# Reshaping a nanobody against a DUF3892 protein

A tryptophan marks this binding site, sitting on a helix where hydrophobic side chains meet a run of polar and acidic ones. It belongs to the target, a DUF3892 domain-containing protein from Micrococcales.

Target sequence: MGTKMSIEITHVRYGSTRKTEDEIVRYKWHSNETSESGENDKSSLVAWVEDDGKAYVGSGSGRSQVGVVKPSNAQAYLRTYADGQWNNNLLSLPTF

Starting nanobody: EVQLVESGGGVVQPGGSLRLSCAASGFTFSKYVMYWYRQAAGIERELIASITPRGSIDYVKSVKGRFTISRDNSENTMYLQMNSLRAEDTGLYYCATYDARRLGPDGKMHWGQGTLVTVSS

The predicted pose of the binder on its target:
Amino acid sequence: MGTKMSIEITHVRYGSTRKTEDEIVRYKWHSNETSESGENDKSSLVAWVEDDGKAYVGSGSGRSQVGVVKPSNAQAYLRTYADGQWNNNLLSLPTF
Amino acid sequence: EVQLVESGGGVVQPGGSLRLSCAASGFTFSKYVMYWYRQAAGIERELIASITPRGSIDYVKSVKGRFTISRDNSENTMYLQMNSLRAEDTGLYYCATYDARRLGPDGKMHWGQGTLVTVSS
């Protein structure tokens, strides 16, 4: 077991009525390499991405990668990026 | 065997402070996400704070600014400093842990037995 699986995030759950990346508290995902799927809270997924887990929104060459945003005076959260730029593709996902 | 033992609960007046500890054994503490949950009577457990192996911290809104989570990897211990306590903070406080290197079916939450916090005048 050398490399962590990569995942596609497919759904988000917000912890408030605000629809922003920092309010997402739970994520559904499926593996890009296997038939495995699951759901995880923000802290476990942040920790997994921090430990070099690869997560994406979308598929193929148009997908965005998920990274951890660490504001200096606020809590860490997940956000997508492409071409070195943060974007908002998690916010386009359906809720669950 | 994963073991989590909470301590530091007690009775305190509103506005008071308590410091909870969670002593951990049986796993590589530095690789796990650590959590505090609480459970008031008749209500399901509520996640209140978490800290990742790299130190990323999250709080539920009702405790942000009043509670501080921290961890000491050399002592295999997590803490919760609780200030400005309110009657609504009364409940059984659990520590919990999750292997940050895994997701999905291979991941497993482990739970302590809880320590009771009572905020009353």
């Amino acid at each position: 077991m050398g490399t962590k699986m990569s995942i596609e995030i497919t759904h988000v759950r917000y912890g408030s009525t605000r629809k922003t990346e920092d309010e997402i508290v739970r994520y559904k995902w499926h593996s890009n390499e296997t038939s495995e799927s699951g759901e995880n809270d923000k802290s476990s997924l942040v920790a997994w991405v921090e430990d070099d887990g690869k997560a994406y929104v979308g598929s193929g060459s148009g997908r965005s990668q998920v990274g951890v945003v660490k504001p200096s005076n606020a809590q860490a959260y997940l956000r997508t990026y492409a071409d070195g730029q943060w974007n908002n593709n998690l916010l386009s996902l359906p809720t669950f | 065997e994963v073991q989590l033992v909470e301590s530091g609960g007690g009775v305190v007046q509103p506005g008071g402070s308590l410091r909870l500890s969670c002593a951990a054994s049986g796993f590589t503490f530095s690789k796990y996400v650590m959590y505090w949950y609480r459970q008031a009577a008749g209500i399901e457990r509520e996640l209140i704070a978490s800290i990742t192996p790299r130190g990323s911290i999250d709080y539920v809104k009702s405790v942000k600014g009043r509670f501080t989570i921290s961890r000491d990897n050399s002592e295999n211990t997590m803490y919760l400093q609780m200030n400005s306590l309110r009657a609504e903070d009364t409940g059984l406080y659990y520590c919990a842990t999750y292997d940050a290197r895994r997701l999905g079916p291979d991941g497993k939450m482990h739970w302590g037995q809880g320590t009771l916090v009572t905020v009353s005048s």

All structures and binding changes here come from a model that evaluates predicted interfaces, not from measurement. Residues are numbered sequentially along each chain, without an antibody numbering scheme.

The nanobody's CDR1 and CDR2 meet the target from D41 to E50, while CDR3 reaches the tryptophan, W48, and its neighbours. Each candidate makes one replacement in the incumbent, the best design so far.

## R102K

With R102K in CDR3, the candidate is predicted to bind more tightly and becomes the incumbent. Arginine and lysine both only graze target W48, and the positive charge is retained. Binder L103 gains packing against target M5, so the benefit may be indirect.

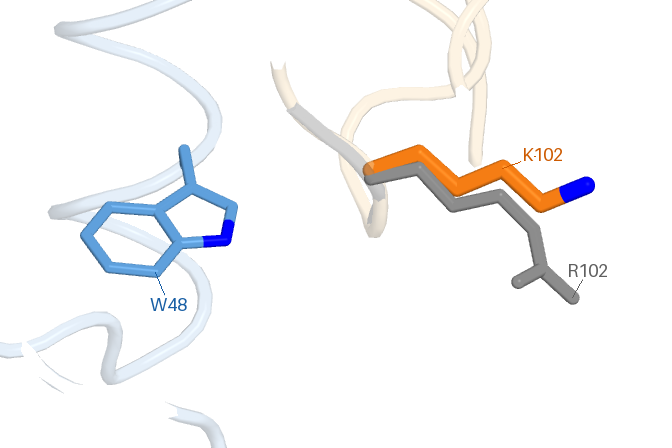
R102K beside target W48, with the old side chain gray, the new one orange and target residues blue. Here and below, any dashes link polar atoms that lie close in one sampled model; the description keeps to bonds found in a majority of the models.

## I57T

I57T in CDR2 comes out far behind in the prediction. The isoleucine makes only glancing contact with target Q75 and A76, yet with threonine the model cannot place the nanobody reliably. Those slight contacts do not explain the loss.

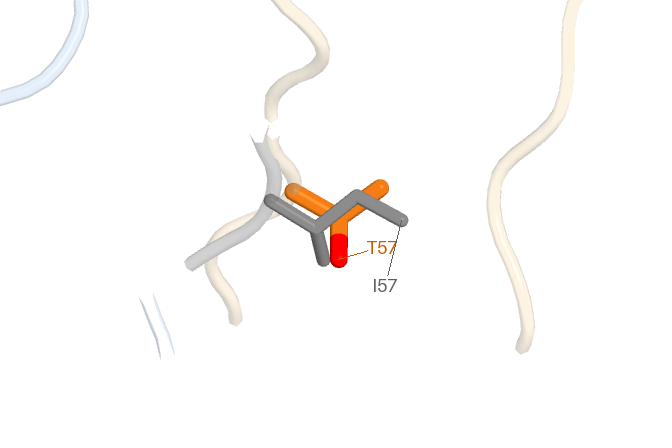
I57T, with no target residue close enough to be drawn.

## Y35H

The CDR1 replacement Y35H makes binding much less likely, by the model. Tyrosine hydrogen-bonds to target D41 and rests against D41 and S43, whereas histidine yields no dependable complex. Its shorter ring may be unable to reach the aspartate.

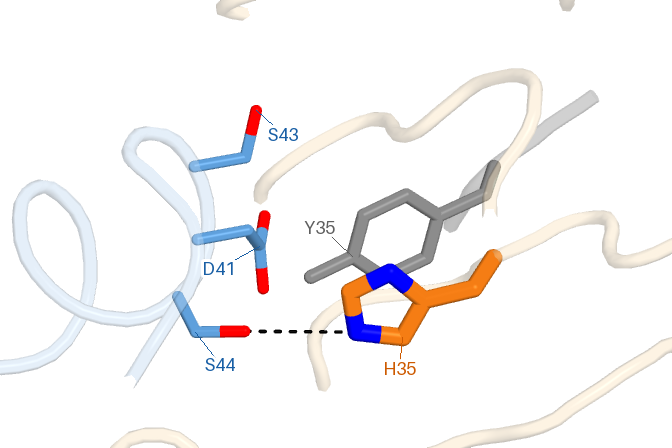
Y35H with target D41, S43 and S44.

## Y35Q

The Y35Q candidate is predicted to bind much more weakly. Glutamine loses the tyrosine's hold on target D41 and merely brushes S43. Binder S50 and Y98 lose their hydrogen bonds, and binder D58 loses its salt bridge to target K42 while gaining contact with target Q75. The aromatic ring may help seat the surrounding polar network.

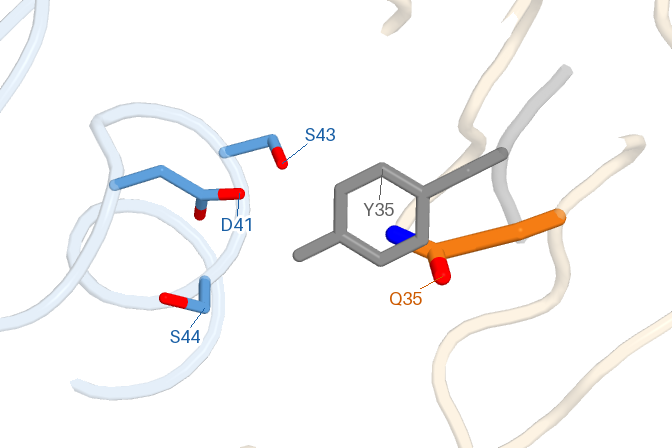
Y35Q with target D41, S43 and S44.

## P53R

P53R in CDR2 falls far behind in the prediction. Proline scarcely meets target A47, and arginine leaves the binding arrangement uncertain. Either the added bulk or the loss of proline's backbone restraint could be responsible.

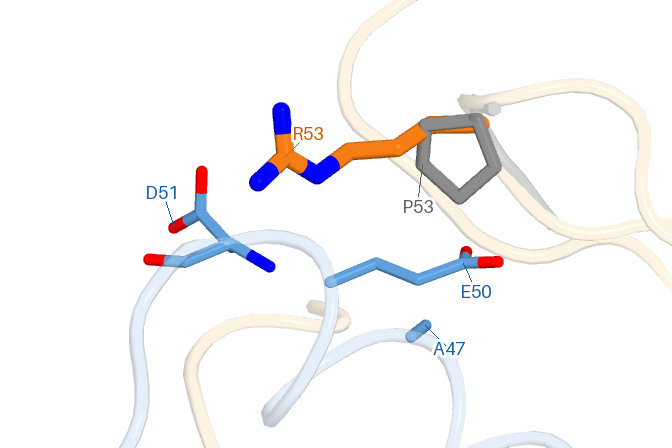
P53R overlaid on the incumbent's pose, with target A47, E50 and D51.

## P53S

With P53S, the nanobody is much less likely to bind, by the model. The light touch on target A47 again gives way to an unreliable pose. Since small serine fares poorly too, the likelier explanation is that proline holds CDR2 in shape.

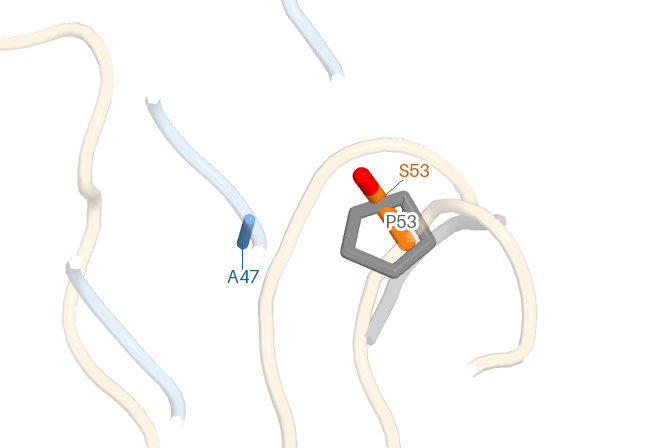
P53S overlaid on the incumbent's pose, with target A47.

## Y59N

Y59N in CDR2 is predicted to weaken binding. The backbone hydrogen bond to target Q75 survives, but the ring's packing against that glutamine disappears. Binder D58 picks up packing there, apparently too little to replace a broad aromatic surface.

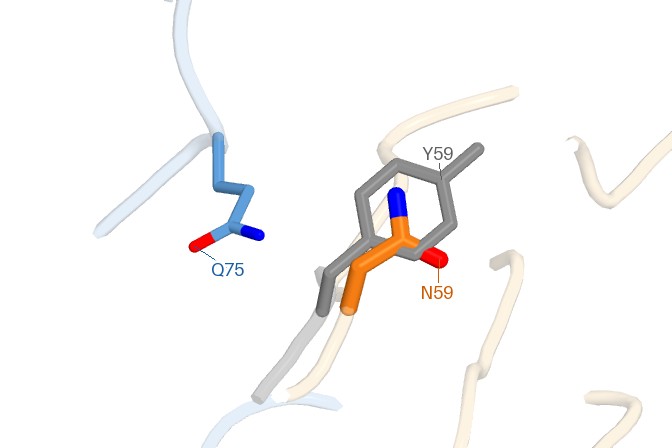
Y59N beside target Q75.

## S50T

The prediction puts S50T, in CDR2, far behind the incumbent. Serine hydrogen-bonds to target S43, while the threonine candidate has no trustworthy placement. Threonine keeps the hydroxyl, so its extra methyl group may crowd the site or turn that hydroxyl away.

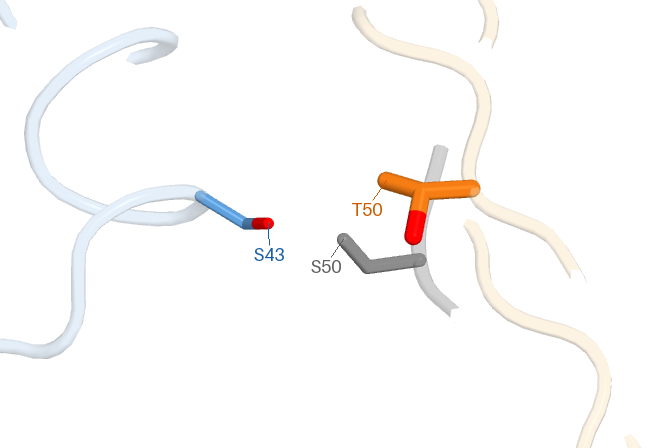
S50T beside target S43.

## L103H

L103H in CDR3 leaves the candidate much less likely to bind, by the model. Leucine nestles among target M5, I7, W29, N40, L45 and W48, and no convincing complex emerges with histidine. This mostly hydrophobic pocket probably suits a nonpolar side chain better than a ring whose nitrogens need hydrogen-bond partners.

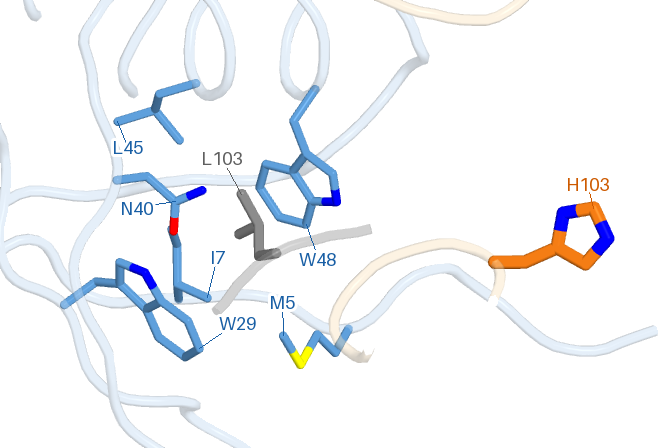
L103H overlaid on the incumbent's pose, with target M5, I7, W29, N40, L45 and W48.

## Y35N

Y35N is predicted to bind far more weakly. Without the tyrosine's contacts to target D41 and S43, the model settles on no clear pose. Histidine, glutamine and asparagine can all form hydrogen bonds, which suggests that this position also needs tyrosine's reach and packing surface.

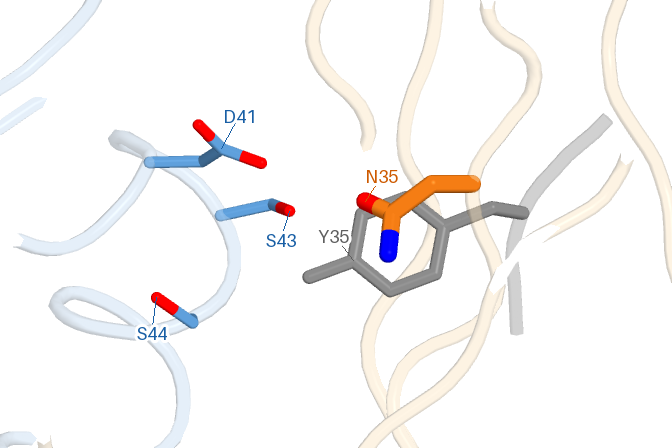
Y35N with target D41, S43 and S44.

## Y98K

Y98K in CDR3 comes out far ahead in the prediction and joins R102K in the incumbent. Tyrosine hydrogen-bonds to target N40 and lies against S44, whereas lysine forms a salt bridge with target D41. The backbone of binder G104 also loses a hydrogen bond to target N40. Pairing a positive charge with the aspartate appears to outweigh all these losses.

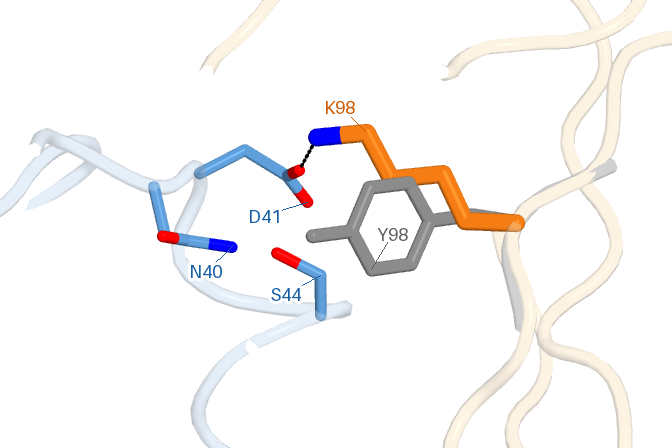
Y98K with target N40, D41 and S44.

## G104L

With G104L in CDR3, the candidate is predicted to bind more weakly. Glycine skims target W29 and N40, and leucine adds only a faint contact with target E36. It may cost the loop glycine's backbone freedom without finding a pocket in return.

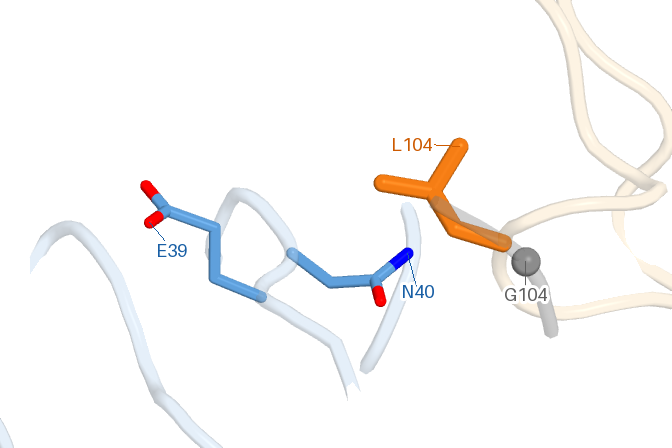
G104L with target E39 and N40.

## K98H

K98H makes binding much less likely, by the model. Histidine rests against target S44 but gives up the salt bridge to D41. Binder Y35 also loses its hydrogen bond and packing there, though binder P105 gains contact with target E36. Like tyrosine, histidine is mostly neutral, supporting the inference that lysine's charge and reach matter.

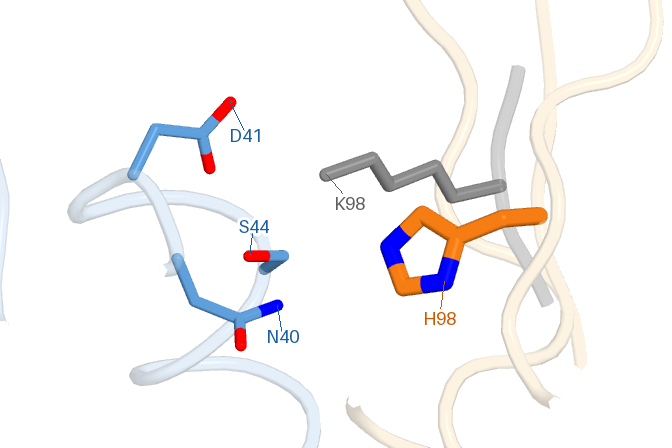
K98H with target N40, D41 and S44.

## A100Y

The CDR3 replacement A100Y lands far behind in the prediction. Alanine lightly touches target A47, W48 and D51, while tyrosine presses against all of them and S44. The added contacts do not explain the result, although accommodating a large ring might strain the loop.

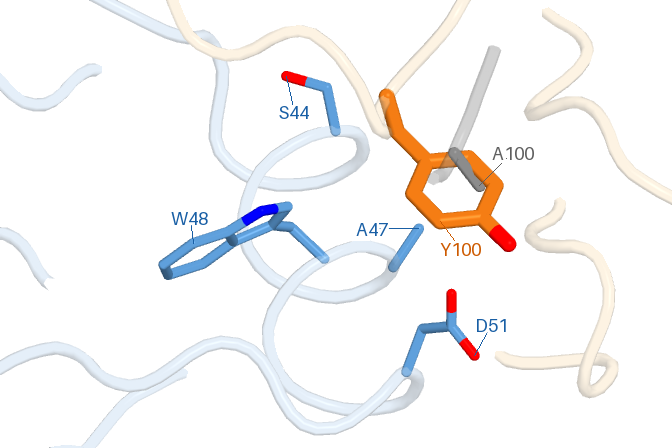
A100Y with target S44, A47, W48 and D51.

## R54K

R54K in CDR2 comes out about level in the prediction, so the incumbent keeps arginine. Both residues lie against target E50 and hydrogen-bond to its backbone. Either long, positive side chain seems able to do this job.

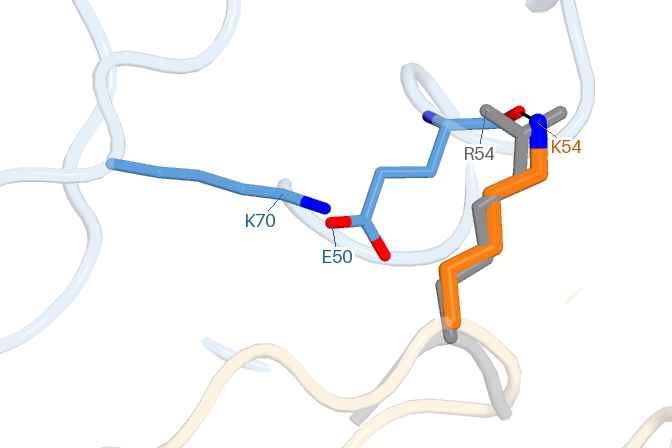
R54K with target E50 and K70.

## I57H

The I57H candidate is predicted to bind more weakly. Isoleucine's marginal contacts give way to a hydrogen bond between the backbones of binder H57 and target A76, while binder L103 loses packing against target N40. With threonine also disfavored, isoleucine may serve as a hydrophobic support within the nanobody.

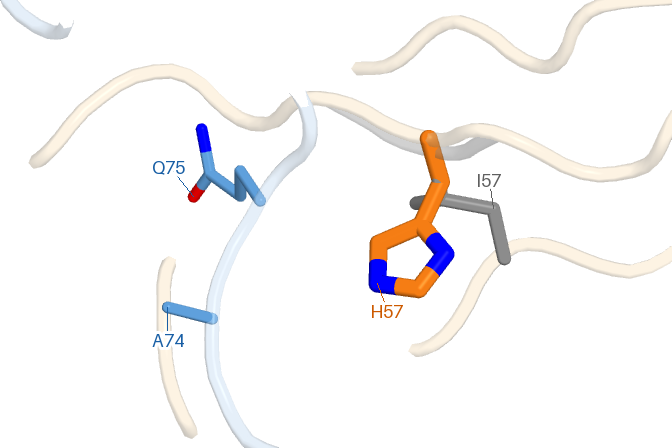
I57H with target A74 and Q75.

## R101S

With R101S in CDR3, the nanobody is less likely to bind, by the model. Arginine only grazes target W48 and D51, whereas serine's backbone hydrogen-bonds to target K4. Losing a positive charge near acidic D51 may cost more than that bond supplies.

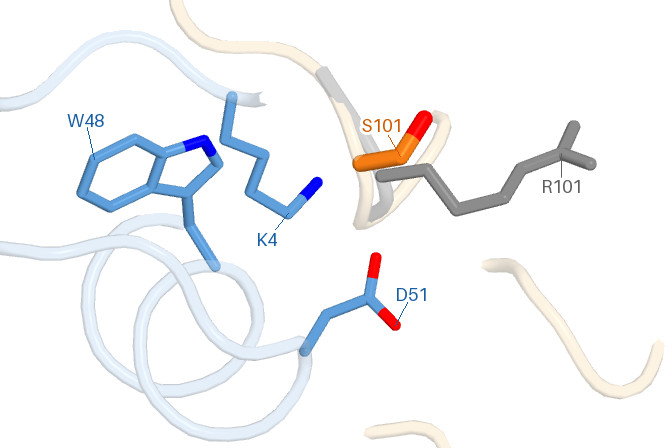
R101S with target K4, W48 and D51.

## The design with R102K and Y98K

The best design overall carries R102K and Y98K. It is predicted to bind much more tightly than the starting nanobody, and the model is confident in its interface.

Final sequence: EVQLVESGGGVVQPGGSLRLSCAASGFTFSKYVMYWYRQAAGIERELIASITPRGSIDYVKSVKGRFTISRDNSENTMYLQMNSLRAEDTGLYYCATKDARKLGPDGKMHWGQGTLVTVSS

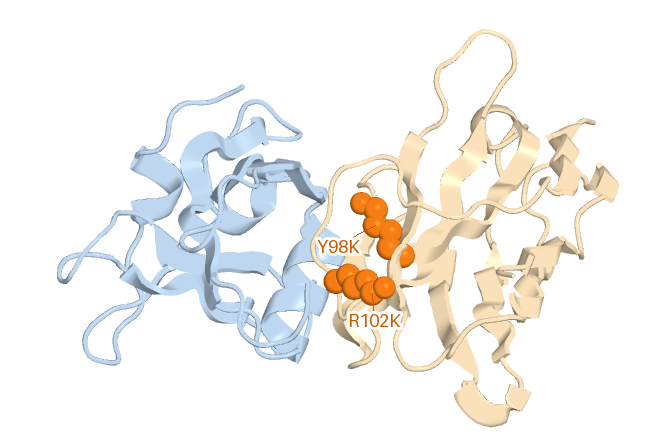
The final complex, with the target pale blue, the binder pale orange and the side chains from R102K and Y98K as orange spheres.

## What this target wants from a binder

The predictions favor two anchors. At target D41, binder K98 supplies a positive charge and binder Y35 a hydroxyl on an aromatic ring. In the pocket around target W29 and W48, binder L103 supplies a hydrophobic side chain.

Polar contacts complete the modelled interface. The binder's small S50 bonds to target S43, and its T52, R54 and S56 engage target E50, with lysine about as good at position 54. Binder D58 and K61 pair with target K42 and E23 respectively, and the ring of binder Y59 lies against target Q75.

Elsewhere in the binder, the predictions favor lysine at 102 and keeping P53, I57, A100, R101 and G104, however little they touch the target. They argue against shortening Y35, neutralizing K98, making L103 polar, or adding bulk at positions 50, 100 and 104.